Editing a nanobody against the PDZ domain of human Rhophilin-1

Target sequence: PVHLTRGEGGFGLTLRGDSPVLIAAVIPGSQAAAAGLKEGDYIVSVNGQPCRWWRHAEVVTELKAAGEAGASLQVVSLLP

Starting nanobody: EVQLVESGGRLVRTGGSLRLSCAASGRTFSIDEMGWFRQAPGKEREVVAAIWVSNGNAWHADFVKGRFTISRDNAKNTVYLQMNSLKPEDTAVYYCAADRLRPGLPPNDYWGQGTQVTVSS

A model of the two together, with the target as the first chain:
């Protein structure tokens, strides 16, 4: 699990796809980069909730709702 | 190989309750997550609820929140969907699903045959 806090400009990642949602990019110097998230990781949990089968908008909504407390993510890498 | 068998679907009246079961067999030690989907005639299959096998954390789609509850029997490879306050729009074939999450590989999904739930007015 990876815990992200919301920085200036958000978490520093972009998402694509759904069921699963994947990390499309990680902004250098961002909270996501500091946490070790990589392009191609797919998101399987947001704040303990199983989200492998969620649509894109559901993942975005949950991340936006995280607020100052941040969000805990679990990911699985498609690239070894 | 994992096999999933749903049971419990039947005809019920509006406002009624029903519990669906999904028994998993085969190489069940590799399942990370289980869930329920439904598909009404002419509509796309949609996720209803999901649960992590390891810790029991669950999620329910907004359209069933407060009415349906996914649960798991820790001693068995079985998940349940308790459906309360049923409405005619809940009429669908309900499918059990499981996935296996492996680094370096796409998710590997398993599906049951489905069980028909019909809610009459």
């Amino acid at each position: 699990p990876v815990h992200l806090t919301r920085g200036e400009g958000g978490f520093g990642l972009t998402l694509r796809g759904d069921s699963p949602v994947l990390i499309a990019a990680v902004i250098p110097g961002s909270q996501a980069a500091a946490a070790g998230l990589k392009e191609g990781d797919y998101i399987v949990s947001v704040n303990g909730q199983p989200c492998r089968w969620w649509r894109h908008a559901e993942v975005v909504t949950e991340l936006k709702a995280a607020g100052e407390a941040g969000a805990s993510l679990q990911v699985v890498s498609l690239l070894p | 190989e994992v096999q999933l068998v749903e049971s419990g679907g039947r005809l019920v009246r509006t406002g009624g309750s029903l519990r669906l079961s999904c028994a998993a067999s085969g190489r069940t030690f590799s399942i990370d997550e289980m869930g329920w989907f439904r598909q009404a005639p002419g509509k796309e299959r949609e996720v209803v609820a999901a649960i992590w096998v390891s810790n029991g954390n669950a999620w329910h789609a907004d359209f069933v929140k407060g009415r349906f509850t996914i649960s798991r029997d820790n001693a068995k490879n079985t998940v349940y969907l308790q459906m309360n306050s049923l409405k005619p729009e809940d009429t669908a074939v309900y499918y059990c699903a499981a996935d296996r999450l492996r680094p370096g590989l796409p998710p590997n999904d398993y599906w049951g045959q489905g069980t028909q739930v019909t809610v009459s007015s």

The site combined a target loop bearing P50, R52, W53 and W54 with a strand surface around Y42, V44, V76 and S77. The nanobody gathered CDR and framework residues around target W53, while CDR3 reached across the strands. Numbering is sequential along each chain, with no antibody scheme, and all edits were to the binder. None of these binders was made or assayed, so structures and outcomes alike are computed.

The first variant was G35K/L101R. Binder G35 in CDR1 had grazed target W53, and L101 in CDR3 had rested on target Y42 and V44. Should these edits be made, the prediction ran, recognition would deteriorate sharply. No reliable pose emerged. Long, charged side chains may have suited these largely nonpolar surroundings poorly, and the starting design remained the parent sequence.

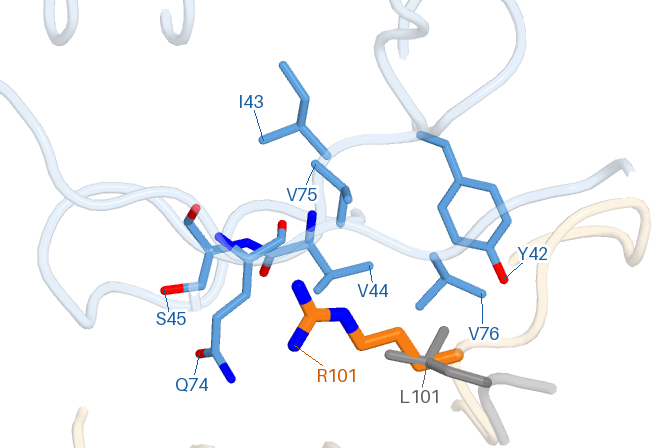
L101R laid onto the parent pose near target Y42, V44 and V76, with the old side chain gray, the new one orange and target residues blue. Each close-up shows one of several predicted models, with close polar atoms joined by dashes; a bond that most other predictions lack is treated as absent in the text.

In E33K/R102I, binder E33 had lain against target R52 and W53, while R102 had only brushed target Y42 and V76. Following the edits, the modelled complex showed severely impaired binding and no dependable arrangement. Lysine beside target R52 could have caused charge repulsion, though that edit was not tested alone.

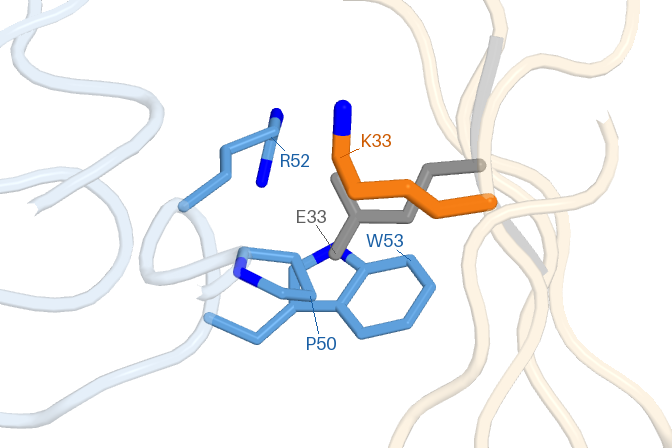
E33K beside target P50, R52 and W53.

P103T/G104A changed a CDR3 proline that skimmed target V76 and S77, and a glycine whose backbone hydrogen-bonded to that of target S77. Under these edits the interface was predicted to become weaker, with an uncertain pose. Proline restricts a backbone and glycine permits unusual angles, so replacing them may have reshaped the turn.

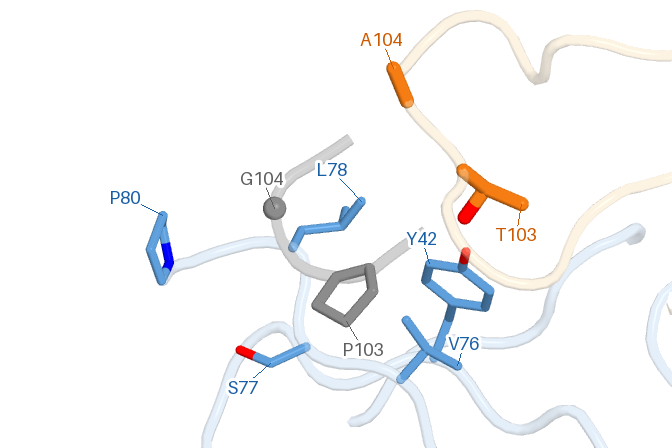
P103T/G104A laid onto the parent pose near target V76, S77 and L78.

E33D/W52D shortened the acid next to target R52 and W53, and replaced a CDR2 tryptophan covering target V44, S45 and P50. In this variant, predicted recognition was essentially intact, and the parent sequence was retained. Binder D33 still met target W53, D52 scarcely reached target P50, and L101 gained contact with target V76. The large ring was apparently dispensable in this combination.

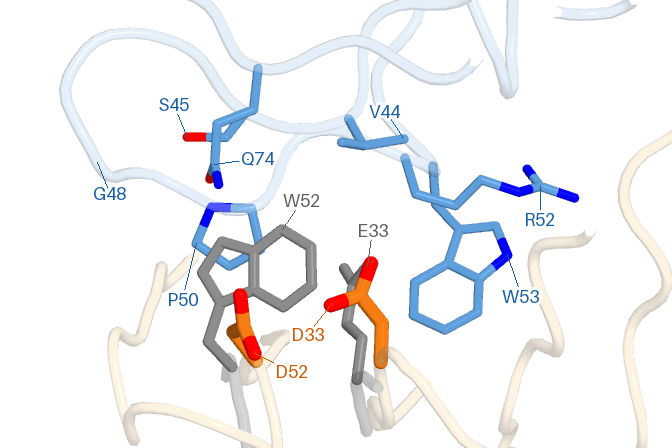
E33D/W52D with target V44, S45, P50, R52 and W53.

A97V/L105I altered an alanine touching target W53 and a leucine at the fringe of target Y42 and L78. Recognition was expected to continue about unaltered, and neither edit was kept. Both new residues made similar contacts, as conservative swaps often do. Elsewhere, binder V47 reached target W53 and binder D99 lost its packing against target R52.

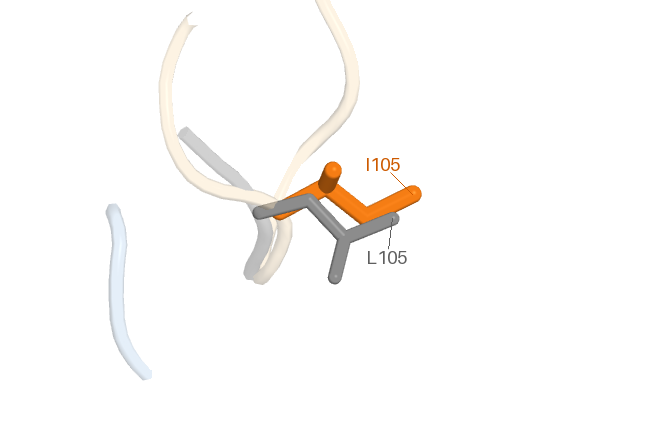
L105I, with no target residue near enough to be drawn.

W52F/D99A replaced the tryptophan over target V44, S45 and P50, along with a CDR3 aspartate that touched target W53 and formed a salt bridge with target R52. Following these edits, the complex showed improved predicted binding, and this variant became the parent sequence. Binder F52 retained target S45 and P50, A99 still touched target R52 and W53, and framework V47 gained target W53. Burying an acid means stripping away its water, a cost the lost salt bridge may not have repaid, although either edit could have supplied the gain.

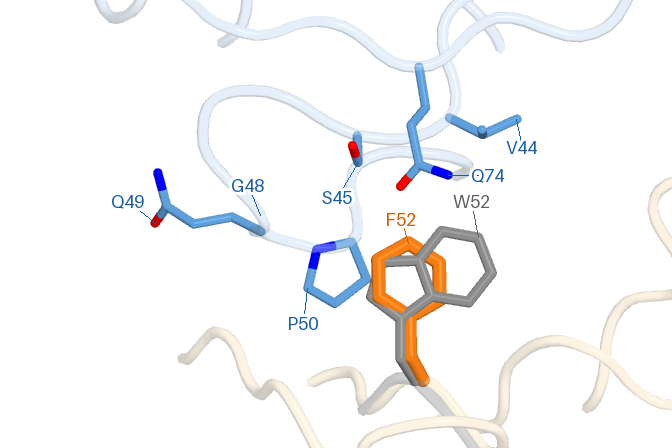
W52F near target V44, S45 and P50.

G35A/W59P changed the glycine just reaching target W53 and a CDR2 tryptophan lying across target Q49, P50 and W54. Under this pair, the computed interface became much weaker, and the binder could not be placed with confidence. Proline would remove a broad aromatic surface and might distort the binder's strand.

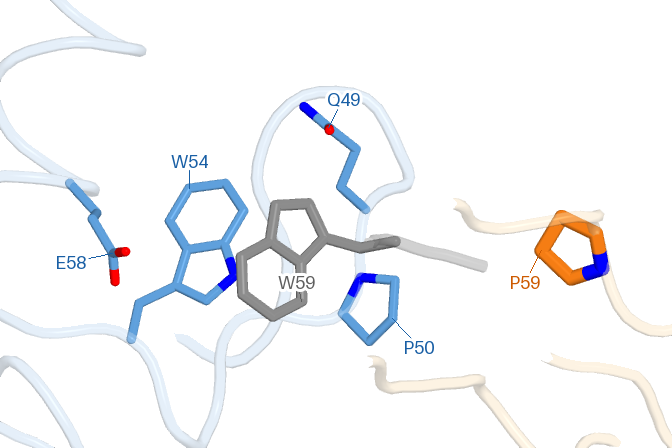
W59P laid onto the parent pose by target Q49, P50 and W54.

In A50Y/I51Y, binder A50 had nestled against target P50 and W53, while I51 had made only glancing contact with target P50. Predicted recognition was far poorer in this variant, with no trustworthy pose. Tyrosine may have been too large for the alanine's space, but its neighbour could also have been responsible.

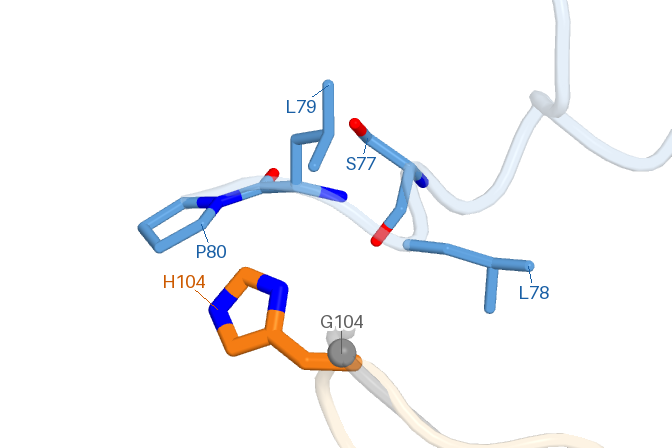
G104H near target S77, L78, L79 and P80.

That was the ninth variant. Just before it came G104H/D109F, made from the same parent sequence. Binder G104 had bonded to the backbone of target S77, while D109 had formed a salt bridge with target R52 and both packed against and hydrogen-bonded to target W53. With these edits, recognition was predicted to deteriorate greatly, and no reliable pose was found. Phenylalanine could supply neither polar interaction, and histidine may have strained the turn.

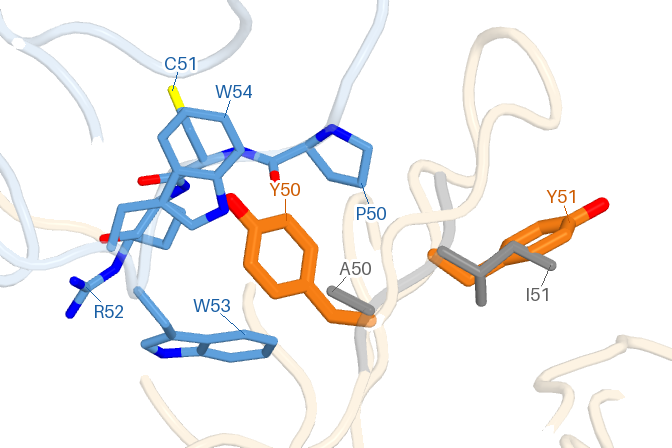
A50Y/I51Y laid onto the parent pose near target P50, W53 and W54.

I51Y/N57L changed the isoleucine grazing target P50 and an asparagine hydrogen-bonded to the backbone of target G48. The modelled complex then showed greatly impaired binding. Y51 stayed marginal, L57 merely rested against target G48, and binder W59 lost target Q49. Binder N55 took over the hydrogen bond, apparently without compensating. Both variants containing I51Y fared badly, so losing the asparagine need not have been the cause.

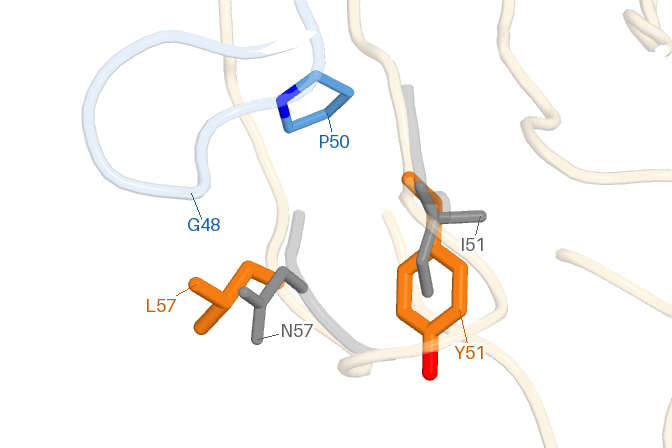
I51Y/N57L with target G48 and P50.

L105R/P106L edited the leucine bordering target Y42 and L78 and a proline resting on target L78. Under these edits, the interface was predicted to become stronger, and both were carried forward. R105 made a backbone hydrogen bond with target Y42, while L106 spanned target P20 and L78. A less constrained loop may have settled more closely onto this nonpolar patch.

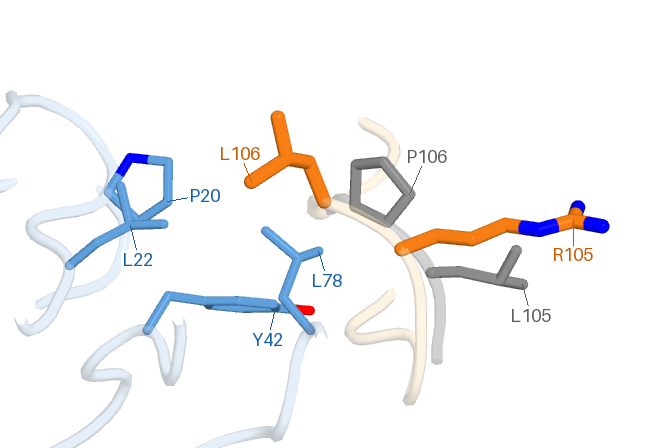
L105R/P106L beside target P20, Y42 and L78.

In E33T/L101Y, the old glutamate had by then sat against target P50 and W53, and the leucine against target V44 and R52. Predicted recognition was better in this variant, which became the parent sequence. T33 kept target W53, Y101 added target V76 to the leucine's contacts, and binder F52 gained target Q49. The aromatic ring plausibly filled the space between loop and strands better, though threonine may have contributed.

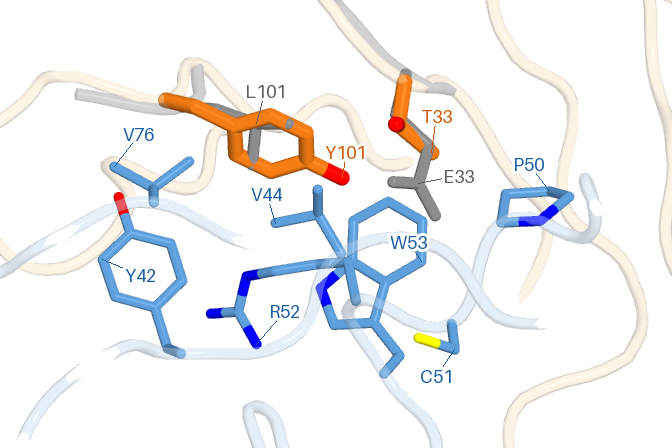
E33T/L101Y with target V44, R52, W53 and V76.

Y101V/D109A removed that ring from target V44, R52 and V76, along with the acid bonded to target R52 and W53. Should both be lost, recognition was expected to deteriorate sharply. V101 retained only target V76, A109 hardly reached its former partners, and binder W59 lost target Q49. Target R52 had lost two partners at once, a likely reason for the drop.

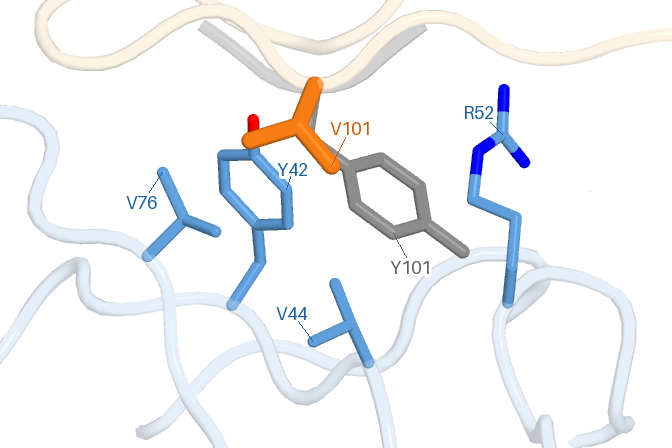
Y101V near target V44, R52 and V76.

G104I/L106M replaced the glycine bonded to target S77 and the leucine then touching target Y42 and L78. Following the edits, computed binding was heavily impaired. M106 lay against target P20 and L78, while I104 met target L79 and lost the backbone bond. Every variant replacing this glycine had fared worse, suggesting that the turn needed it, though each carried a second edit.

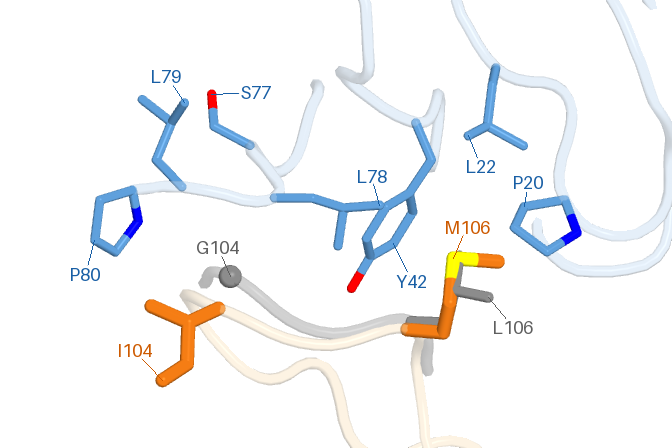
G104I/L106M with target P20, S77, L78 and L79.

A58K/P107E changed an alanine at the edge of target P50 and a proline seated among target P20, Y42 and R52. Under these edits, the modelled interface became weaker. K58 remained peripheral, and E107 only grazed target R52 despite its opposite charge. Binder W59, R105 and L106 lost their links to target Q49, Y42 and L78, respectively, hinting that the proline had helped position CDR3.

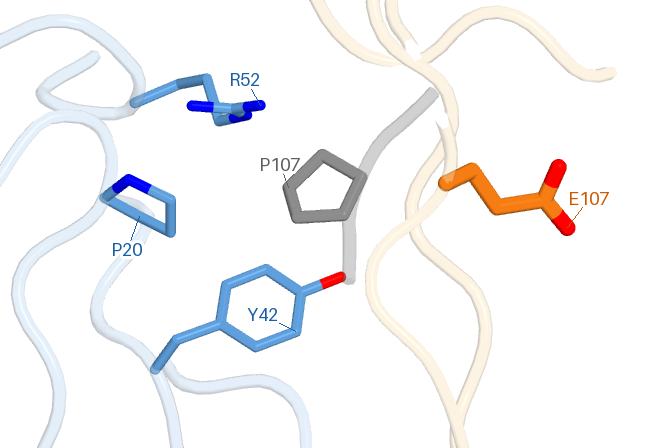
P107E beside target P20, Y42 and R52.

R102A/P107T replaced the same proline, together with an arginine that made a backbone hydrogen bond with target Y42. In this variant, predicted recognition was poorer. Both new residues made only faint contacts, binder A99 lost target W53, and L106 again lost target L78. That repeated loss supported a shaping role for the proline.

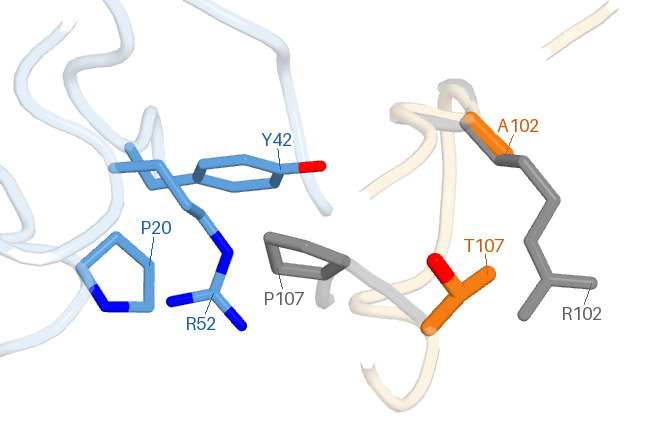
R102A/P107T with target P20, Y42 and R52.

A99D/Y101I restored the acid where alanine had touched target R52 and W53, and replaced the tyrosine covering target V44, R52 and V76. With these edits, recognition was predicted to deteriorate. The D99 salt bridge returned, but I101 no longer reached target R52. Extra charge pairing apparently did not make up for the ring, and may itself have been costly.

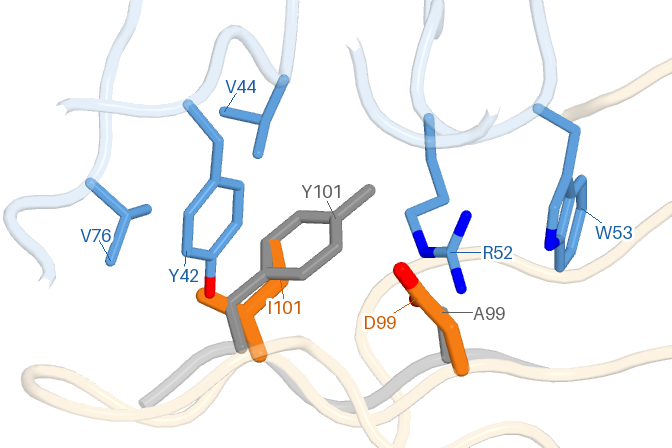
A99D/Y101I near target V44, R52, W53 and V76.

The best design overall carried E33T/W52F/D99A/L101Y/L105R/P106L. It was predicted to bind far better than the start, with a confidently modelled interface.

Its sequence: EVQLVESGGRLVRTGGSLRLSCAASGRTFSIDTMGWFRQAPGKEREVVAAIFVSNGNAWHADFVKGRFTISRDNAKNTVYLQMNSLKPEDTAVYYCAAARYRPGRLPNDYWGQGTQVTVSS

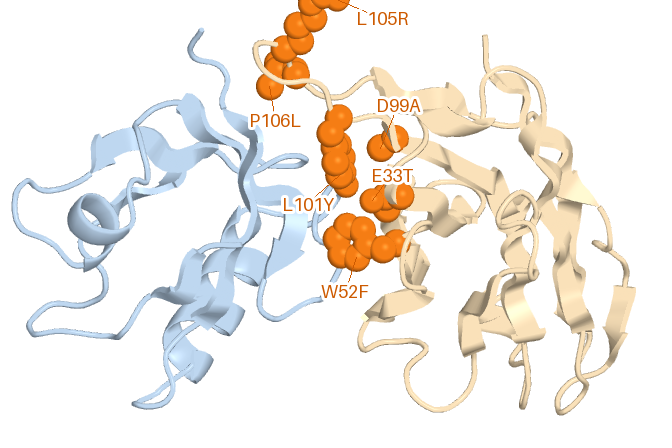
The whole final complex, with the target pale blue, the binder pale orange and side chains that differ from the start as orange spheres.

The predictions favored surrounding target W53 with compact side chains at binder positions 33, 50, 97 and 99, backed by framework F37 and V47. Aromatic F52 and W59 covered target P50, with binder N57 bonded to target G48 and binder E44 paired with target R55. Target R52 was best served by an acid at binder 109 and packing from A99, Y101 and P107. Along the target strands, the favored CDR3 had tyrosine at 101, glycine at 104, leucine at 106 and proline at 107, with R102 and R105 making backbone hydrogen bonds to target Y42.

Since edits came in pairs, individual assignments remained inferences. With that caveat, the predictions argued against positive charge at binder 33, 35 or 101, bulky rings at 50 and 51, and giving up N57, W59, G104, P107 or D109.